# Mutating a nanobody against an MmcQ/YjbR family protein

The target was an MmcQ/YjbR family DNA-binding protein from Actinomycetota.

Target sequence: MLGLDDLRAYANALPEVEEKTHFRLPSFAVRGEPFAGLERGETTAIVAVDRETAGAAVAEDPATYEEVWRNAGRPIWVGVRVRLASVPAERLRELVEAAWRNKAPNRVVAAYDAER

Starting nanobody, numbered sequentially along the chain: EVQLVESGGGVVQPGGSLRLSCAASGFTFSSYLMYWYRQAAGIERELIASITFSGSTSYVDSVKGRFTISRDNSENTMYLQMNSLRAEDTGLYYCARIRPGGIPSSLSNYYWGQGTLVTVSS

Predicted starting complex, target first:
């Protein structure tokens, strides 16, 4: 079963990631842009992937993944909610990296890809 | 190629001090969270301290107040200042960075240095 330690490690493997507290819950940001975090109860995480990535995940397993919007006077796209009890480890890692790519500056992503 | 090279270990009396260094190459050091681990004989490696790319630090309780982690991004070097050393601090000290795509529960998912030996003996 995956949890905070898994989310933290996947996020911290990526460059320029800082762990923060957001409403007393662990959150991860790149250059100030949140891209992953736990929700209250710590059974789900939200990862800030683009809509195409979230849609593919939901289509794979709608019991594990759910599209997330927030209301700020109008719907604002957030990302995908992930149930930690059922998500495969590799898929969570992939989604965390995809969220980081979605939020990180291009130069940070390019430097990371050059290492690979 | 990612390389991490520890130095500064030695033999010291209880209550003494040592400063360890970790020279990093083969990656953008300034962008990554870095760790210090240690390993006493017969025990799994244990995390002792970490420092984020921006300089925020974390310590396990057994070293809080005695050890200080720091980094100099212009020199691609991380440090561990160890004060008030105790016999229990004896062990091989490693710097580490988690590998891309690594799962943190496995020690094989880290880049490691060779380690530097710290012996605290009276």
């Amino acid at each position: 079963m995956l949890g905070l330690d898994d989310l933290r490690a996947y996020a911290n493997a990526l460059p320029e990631v800082e762990e923060k507290t957001h409403f007393r819950l662990p959150s991860f940001a790149v250059r100030g842009e949140p891209f992953a975090g736990l929700e209250r109860g710590e059974t789900t995480a939200i990862v800030a992937v683009d809509r195409e990535t979230a849609g593919a995940a939901v289509a794979e397993d709608p019991a594990t993944y759910e599209e997330v919007w927030r209301n700020a006077g109008r719907p604002i796209w957030v990302g995908v909610r992930v149930r930690l009890a059922s998500v495969p480890a590799e898929r969570l890692r992939e989604l965390v990296e995809a969220a980081w790519r979605n939020k990180a500056p291009n130069r940070v992503v390019a430097a990371y890809d050059a290492e690979r | 190629e990612v390389q991490l090279v520890e130095s500064g270990g030695g033999v010291v009396q209880p209550g003494g001090s040592l400063r360890l260094s970790c020279a990093a190459s083969g990656f953008t050091f300034s962008s990554y969270l870095m760790y210090w681990y240690r390993q006493a004989a017969g025990i799994e490696r244990e995390l002792i301290a970490s420092i984020t790319f921006s300089g925020s630090t974390s310590y396990v309780d057994s070293v809080k107040g005695r050890f200080t982690i720091s980094r100099d991004n212009s020199e691609n070097t991380m440090y561990l200042q160890m004060n008030s050393l105790r016999a229990e601090d004896t062990g091989l000290y490693y710097c580490a960075r988690i590998r891309p795509g690594g799962i943190p529960s496995s020690l094989s998912n880290y880049y490691w240095g060779q380690g530097t030996l710290v012996t605290v003996s009276s």

All structures, and each mutation's effect on binding, were predicted by computation rather than measured.

## CDR1 and CDR2 around target residues 15–18

Round 1 combined Ser31→Tyr, Tyr32→Ser and Gly101→Pro. In CDR1, Ser31 and Tyr32 lay against target Pro15 and hydrogen-bonded to target Glu16 and Glu115, respectively, while CDR3's Gly101 grazed target Arg93. The variant ranked far worse than the starting design. It could not be placed reliably, perhaps because the CDR1 side-chain hydrogen bonds were disrupted.

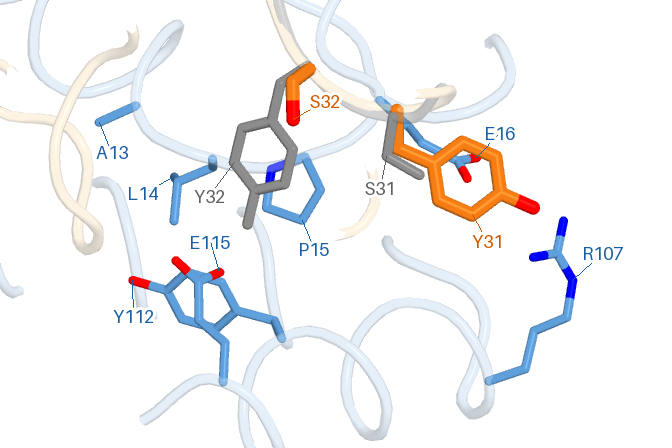
Ser31→Tyr and Tyr32→Ser overlaid on the starting pose near target Pro15, Glu16 and Glu115, with old side chains gray, new ones orange and target residues blue. Each close-up shows one of several predicted models, with close polar atoms joined by dashes; the text counts only contacts that most of the models share.

Round 2 paired Phe53→Tyr with Ile103→Ser. CDR2's Phe53 rested on target Glu16, Val17 and Glu18, and Ile103 brushed target Tyr10 and Ala89. This design ranked far higher and became the parent, the basis for further mutation. Tyr53 kept the ring's contacts, Ser103 made no lasting ones, and binder Tyr32 gained contact with target Leu14. A hydroxyl may suit the polar surroundings of position 53, although either mutation could have been responsible.

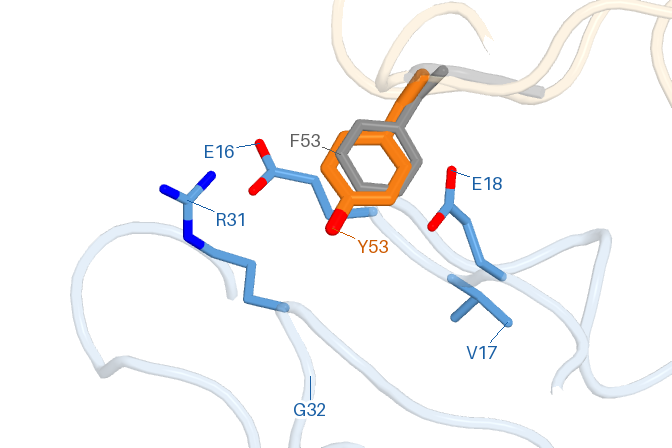
Phe53→Tyr beside target Glu16, Val17, Glu18 and Arg31.

## CDR3 and its neighboring loops

In round 3, Tyr32→His accompanied Ile98→Phe. Tyr32 had touched target Leu14 and Pro15 and bonded to Glu115, while Ile98 had met target Asn12 and Ala13. The pair was predicted to be strongly deleterious. His32 retained only target Pro15, and Phe98 only Ala13, suggesting that histidine fell short of the glutamate and phenylalanine fitted the helix poorly.

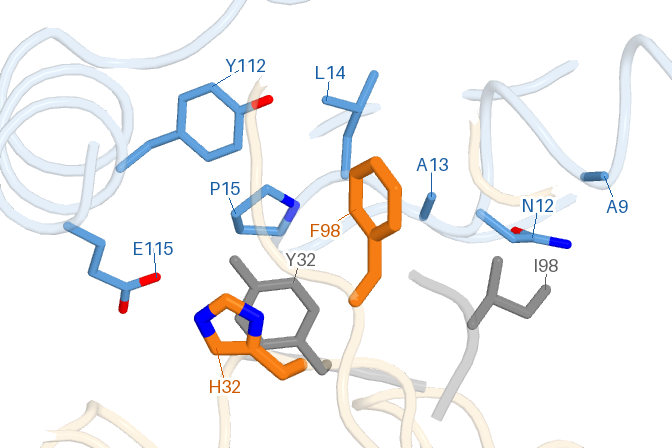
Tyr32→His and Ile98→Phe with target Asn12, Ala13, Pro15 and Glu115.

Round 4 introduced Thr52→His and Pro104→Lys. Thr52 had hydrogen-bonded to target Glu18, and Pro104 had sat against target Asp6 and Ala9. The result ranked far below the parent. Without a dependable model of the complex, the cause stayed uncertain, but both sites may have accommodated their new side chains badly.

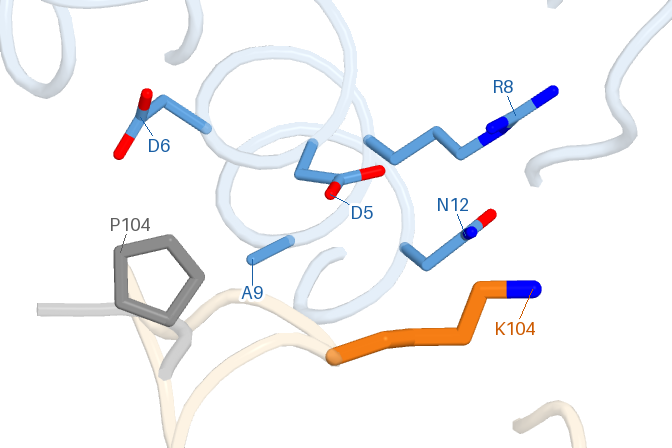
Pro104→Lys overlaid on the parent's pose near target Asp5, Asp6 and Ala9.

Round 5 changed the same proline, with Pro104→His, and added Arg97→Tyr at a residue that skimmed target Ala13. This variant also ranked far lower. No binding position emerged clearly; one possibility is that compact, rigid proline held CDR3 in a shape suited to the target helix.

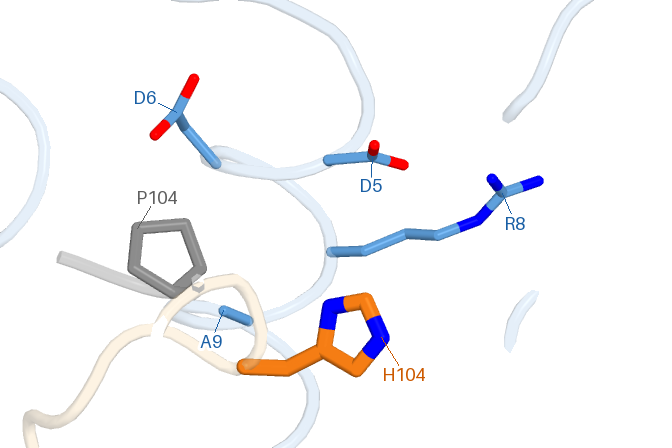
Pro104→His superimposed on the parent's pose beside target Asp6 and Ala9.

Round 6 tested Tyr53→Asp and Arg97→Val, replacing the ring over target Glu16 to Glu18 and the arginine near target Ala13. The predicted effect was strongly deleterious. The complex could not be modelled with confidence, plausibly because aspartate removed a broad contact and brought negative charge toward the glutamates.

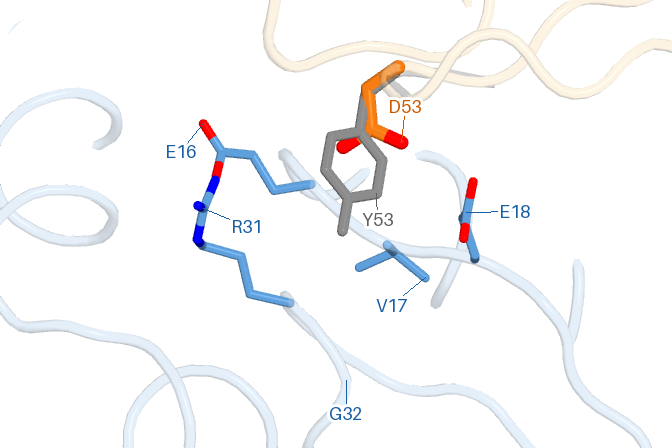
Tyr53→Asp overlaid on the parent's pose near target Glu16, Val17 and Glu18.

## The periphery of CDR2 and CDR3

Round 7 made Ser58→Thr and Asn109→Gly, at positions with no persistent target contact. The design ranked better and became the parent. Neither new residue engaged the target, so the contacts did not explain the gain.

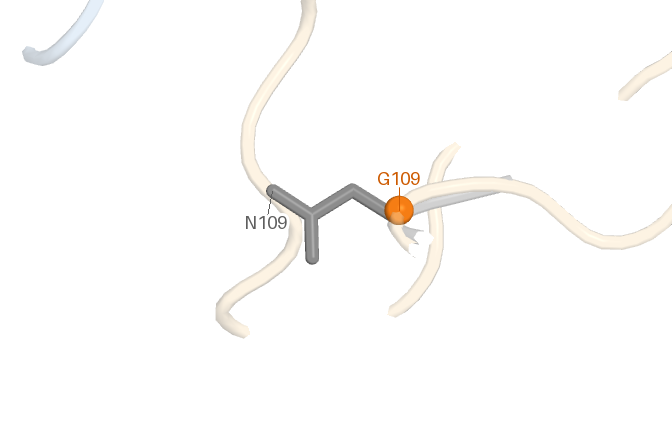
Asn109→Gly, with no target residue close enough to be drawn.

## CDR1 and CDR2 at the target's glutamates

Round 8 joined Thr28→Tyr to Tyr53→Lys. Thr28 had hydrogen-bonded to target Glu115 through backbone and side chain, and Tyr53 had covered target Glu16 to Glu18 and Arg31. The variant ranked far worse. Tyr28 met target Ala111 instead of Glu115, while Lys53 formed salt bridges with target Glu16 and Glu18 but left Val17 and Arg31. Binder Arg97 also gained a salt bridge to target Glu115. Charge pairing apparently could not replace the lost packing and hydrogen bonds.

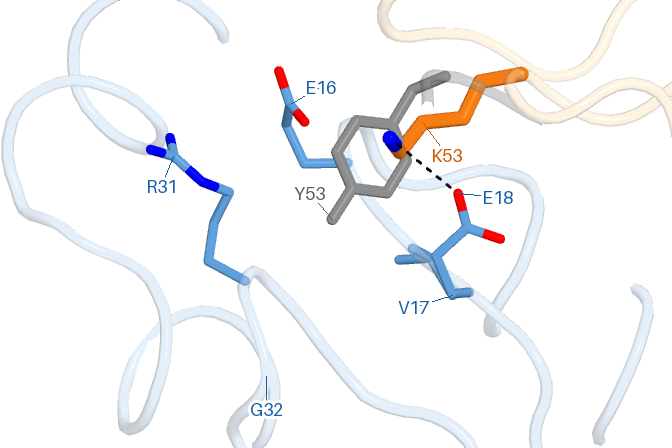
Tyr53→Lys among target Glu16, Val17, Glu18 and Arg31.

Phe27→His and Tyr32→His followed in round 9. Phe27 had only brushed target Glu115, whereas Tyr32 had bonded to it and lain along target Ala13 to Pro15. The pair ranked lower than the parent. His27 remained marginal, His32 kept only target Pro15, and the nanobody shifted, losing the bond from its Ser54 to target Glu18. As in round 3, histidine seemed too short to stand in for tyrosine.

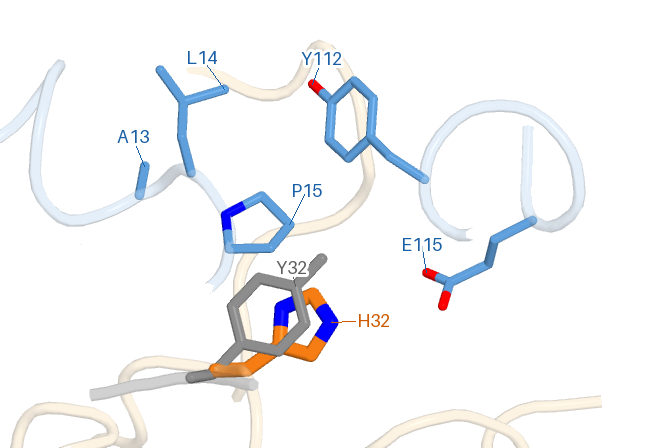
Tyr32→His near target Ala13, Leu14, Pro15 and Glu115.

Round 10 applied Tyr32→Trp and Tyr53→Phe to the tyrosines that reached target Glu115 and Arg31, respectively. Together they were predicted to be strongly deleterious. The pose moved and both of those contacts disappeared, leaving Trp32 against target Pro15 and Tyr112. Binder Thr28 also lost its bonds to target Glu115. Aromatic character alone seemed insufficient, pointing to a role for one or both hydroxyls.

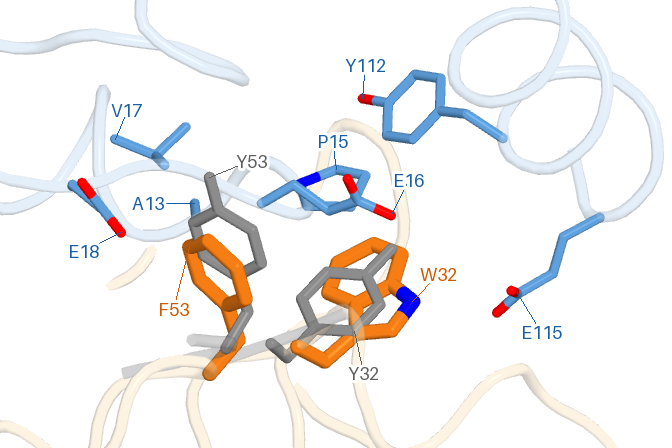
Tyr32→Trp and Tyr53→Phe with target Pro15 to Glu18, Tyr112 and Glu115.

Round 11 comprised Thr28→Ala, Thr52→Tyr and Ser56→Thr. Thr28 had bonded to target Glu115 and Thr52 to target Glu18, which Ser56 scarcely reached. The combination ranked higher and was carried forward as the parent. Ala28 preserved the backbone bond, Tyr52 lay against target Glu18, and Thr56 now hydrogen-bonded to that glutamate. Dividing packing and bonding between two residues may have held it better, though no mutation was tested alone.

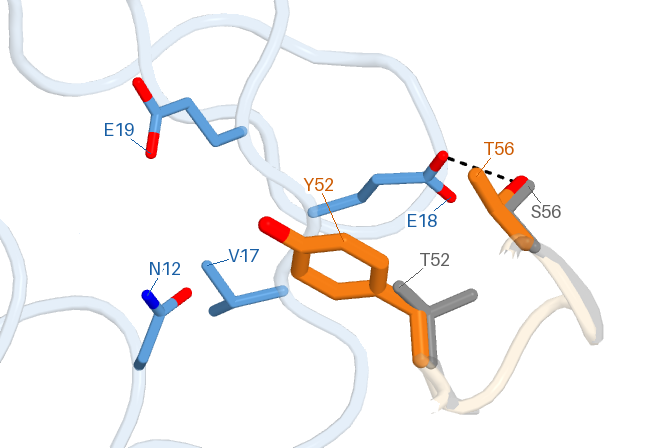
Thr52→Tyr and Ser56→Thr around target Val17, Glu18 and Glu19.

## Contacts along the target's strand and helices

Round 12 brought Tyr52→Asn and Pro104→Ala, where the parent contacted target Glu18 through the tyrosine and Asp5 and Ala9 through the proline. The variant ranked worse. Both smaller residues made only glancing contact, and binder Ser54 and Thr56 lost their bonds to target Glu18. Looser packing may have unsettled this polar network.

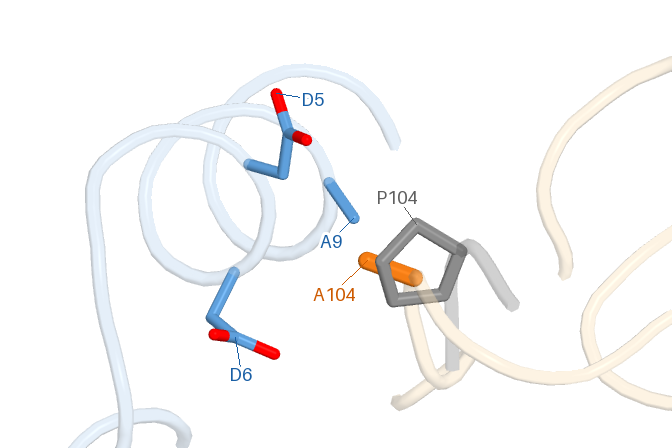
Pro104→Ala beside target Asp5, Asp6 and Ala9.

Round 13 combined Leu33→Ile, Tyr53→Glu and Gly101→Ala. Leu33 had touched target Asn12, Tyr53 had covered target Glu16, Val17 and Arg31, and Gly101 had grazed target Tyr10 and Arg93. The design ranked far lower. Its placement was unresolved, as with aspartate at position 53, which was consistent with repulsion by the target's glutamates.

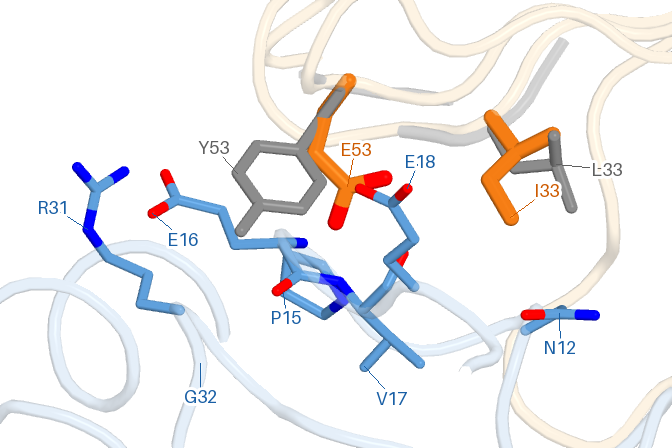
Tyr53→Glu and Leu33→Ile overlaid on the parent's pose near target Asn12, Glu16 and Glu18.

In round 14, the mutations were Ser31→Leu and Tyr52→Val. Ser31 had bonded to target Glu16 through backbone and side chain, and Tyr52 had rested on target Glu18. The prediction was strongly deleterious. Leu31 kept the packing and backbone bond but lacked the side-chain bond, while Val52 still touched target Glu18. The missing serine hydroxyl was a plausible cause, as was valine's smaller surface.

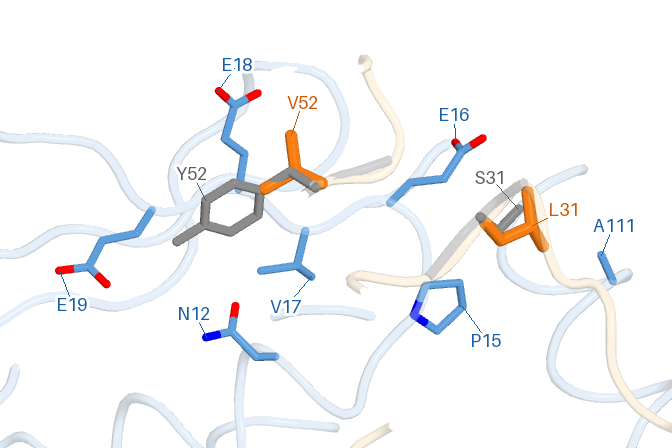
Ser31→Leu and Tyr52→Val with target Pro15, Glu16 and Glu18.

Round 15 altered CDR3 with Pro100→His and Gly101→Gln. The proline had lightly touched target Ala13 and Tyr112, and the glycine target Tyr10 and Arg93. This pair ranked far below the parent. His100 leaned on target Tyr112 and hydrogen-bonded to Arg116, but the nanobody moved and its Tyr32 lost target Leu14. Larger residues may have reshaped the loop at the expense of the existing fit.

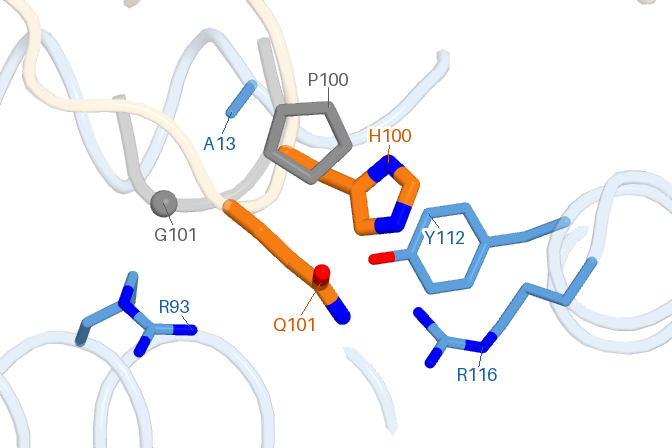
Pro100→His and Gly101→Gln near target Arg93, Tyr112 and Arg116.

Round 16 paired Tyr53→Met with Arg97→Ser. Tyr53 had lain over target Glu16, Val17 and Arg31, and Arg97 had just reached target Ala13. The variant ranked far worse. Met53 contacted target Glu16 to Glu18 but not Arg31, Ser97 had no stable partner, and binder Thr56 lost its bond to target Glu18. A flexible chain may have supported CDR2 less well than the tyrosine ring.

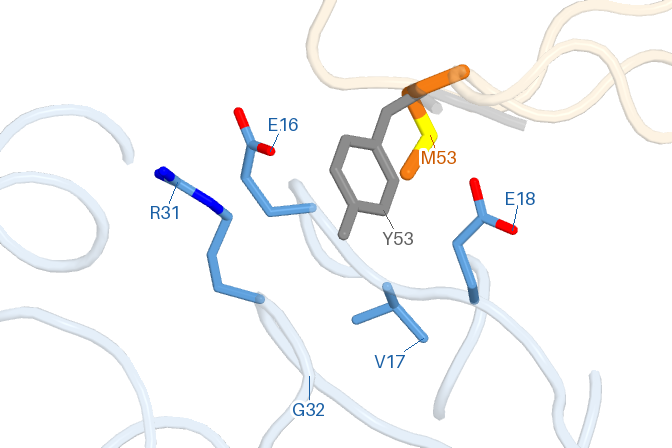
Tyr53→Met beside target Glu16, Val17, Glu18 and Arg31.

## The interface as a whole

The best design came from round 11 and ranked far above the start, with a confidently predicted interface. It carried Thr28→Ala, Thr52→Tyr, Phe53→Tyr, Ser56→Thr, Ser58→Thr, Ile103→Ser and Asn109→Gly.

Final sequence: EVQLVESGGGVVQPGGSLRLSCAASGFAFSSYLMYWYRQAAGIERELIASIYYSGTTTYVDSVKGRFTISRDNSENTMYLQMNSLRAEDTGLYYCARIRPGGSPSSLSGYYWGQGTLVTVSS

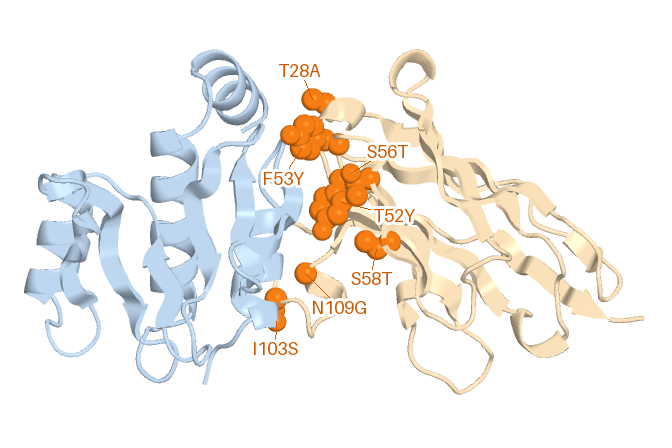
The final complex, with the target pale blue, the binder pale orange and side chains that differ from the start as orange spheres.

Because mutations always came in groups, preferences at single positions remained inferences. In CDR1, the predictions favored a small hydroxyl residue, Ser31, at target Glu16, and Tyr32 spanning target Leu14, Pro15 and Glu115. Alanine sufficed for the backbone bond at position 28, and Leu33 covered target Asn12. In CDR2, they favored tyrosines at 52 and 53 over target Glu16 to Glu18 and Arg31, with Ser54 and Thr56 hydrogen-bonding to target Glu18. In CDR3, they favored nonpolar Ile98 and Pro104 against the target helix around Ala9, with Pro100 and Gly101 retained.

The predictions disfavored designs that placed a charge at position 53, removed hydroxyls from 31, 32 or 53, replaced Pro104, or added bulk at 98, 100 or 101. New salt bridges and hydrogen bonds did not rescue variants that gave up the contacts of Tyr32 or Tyr53.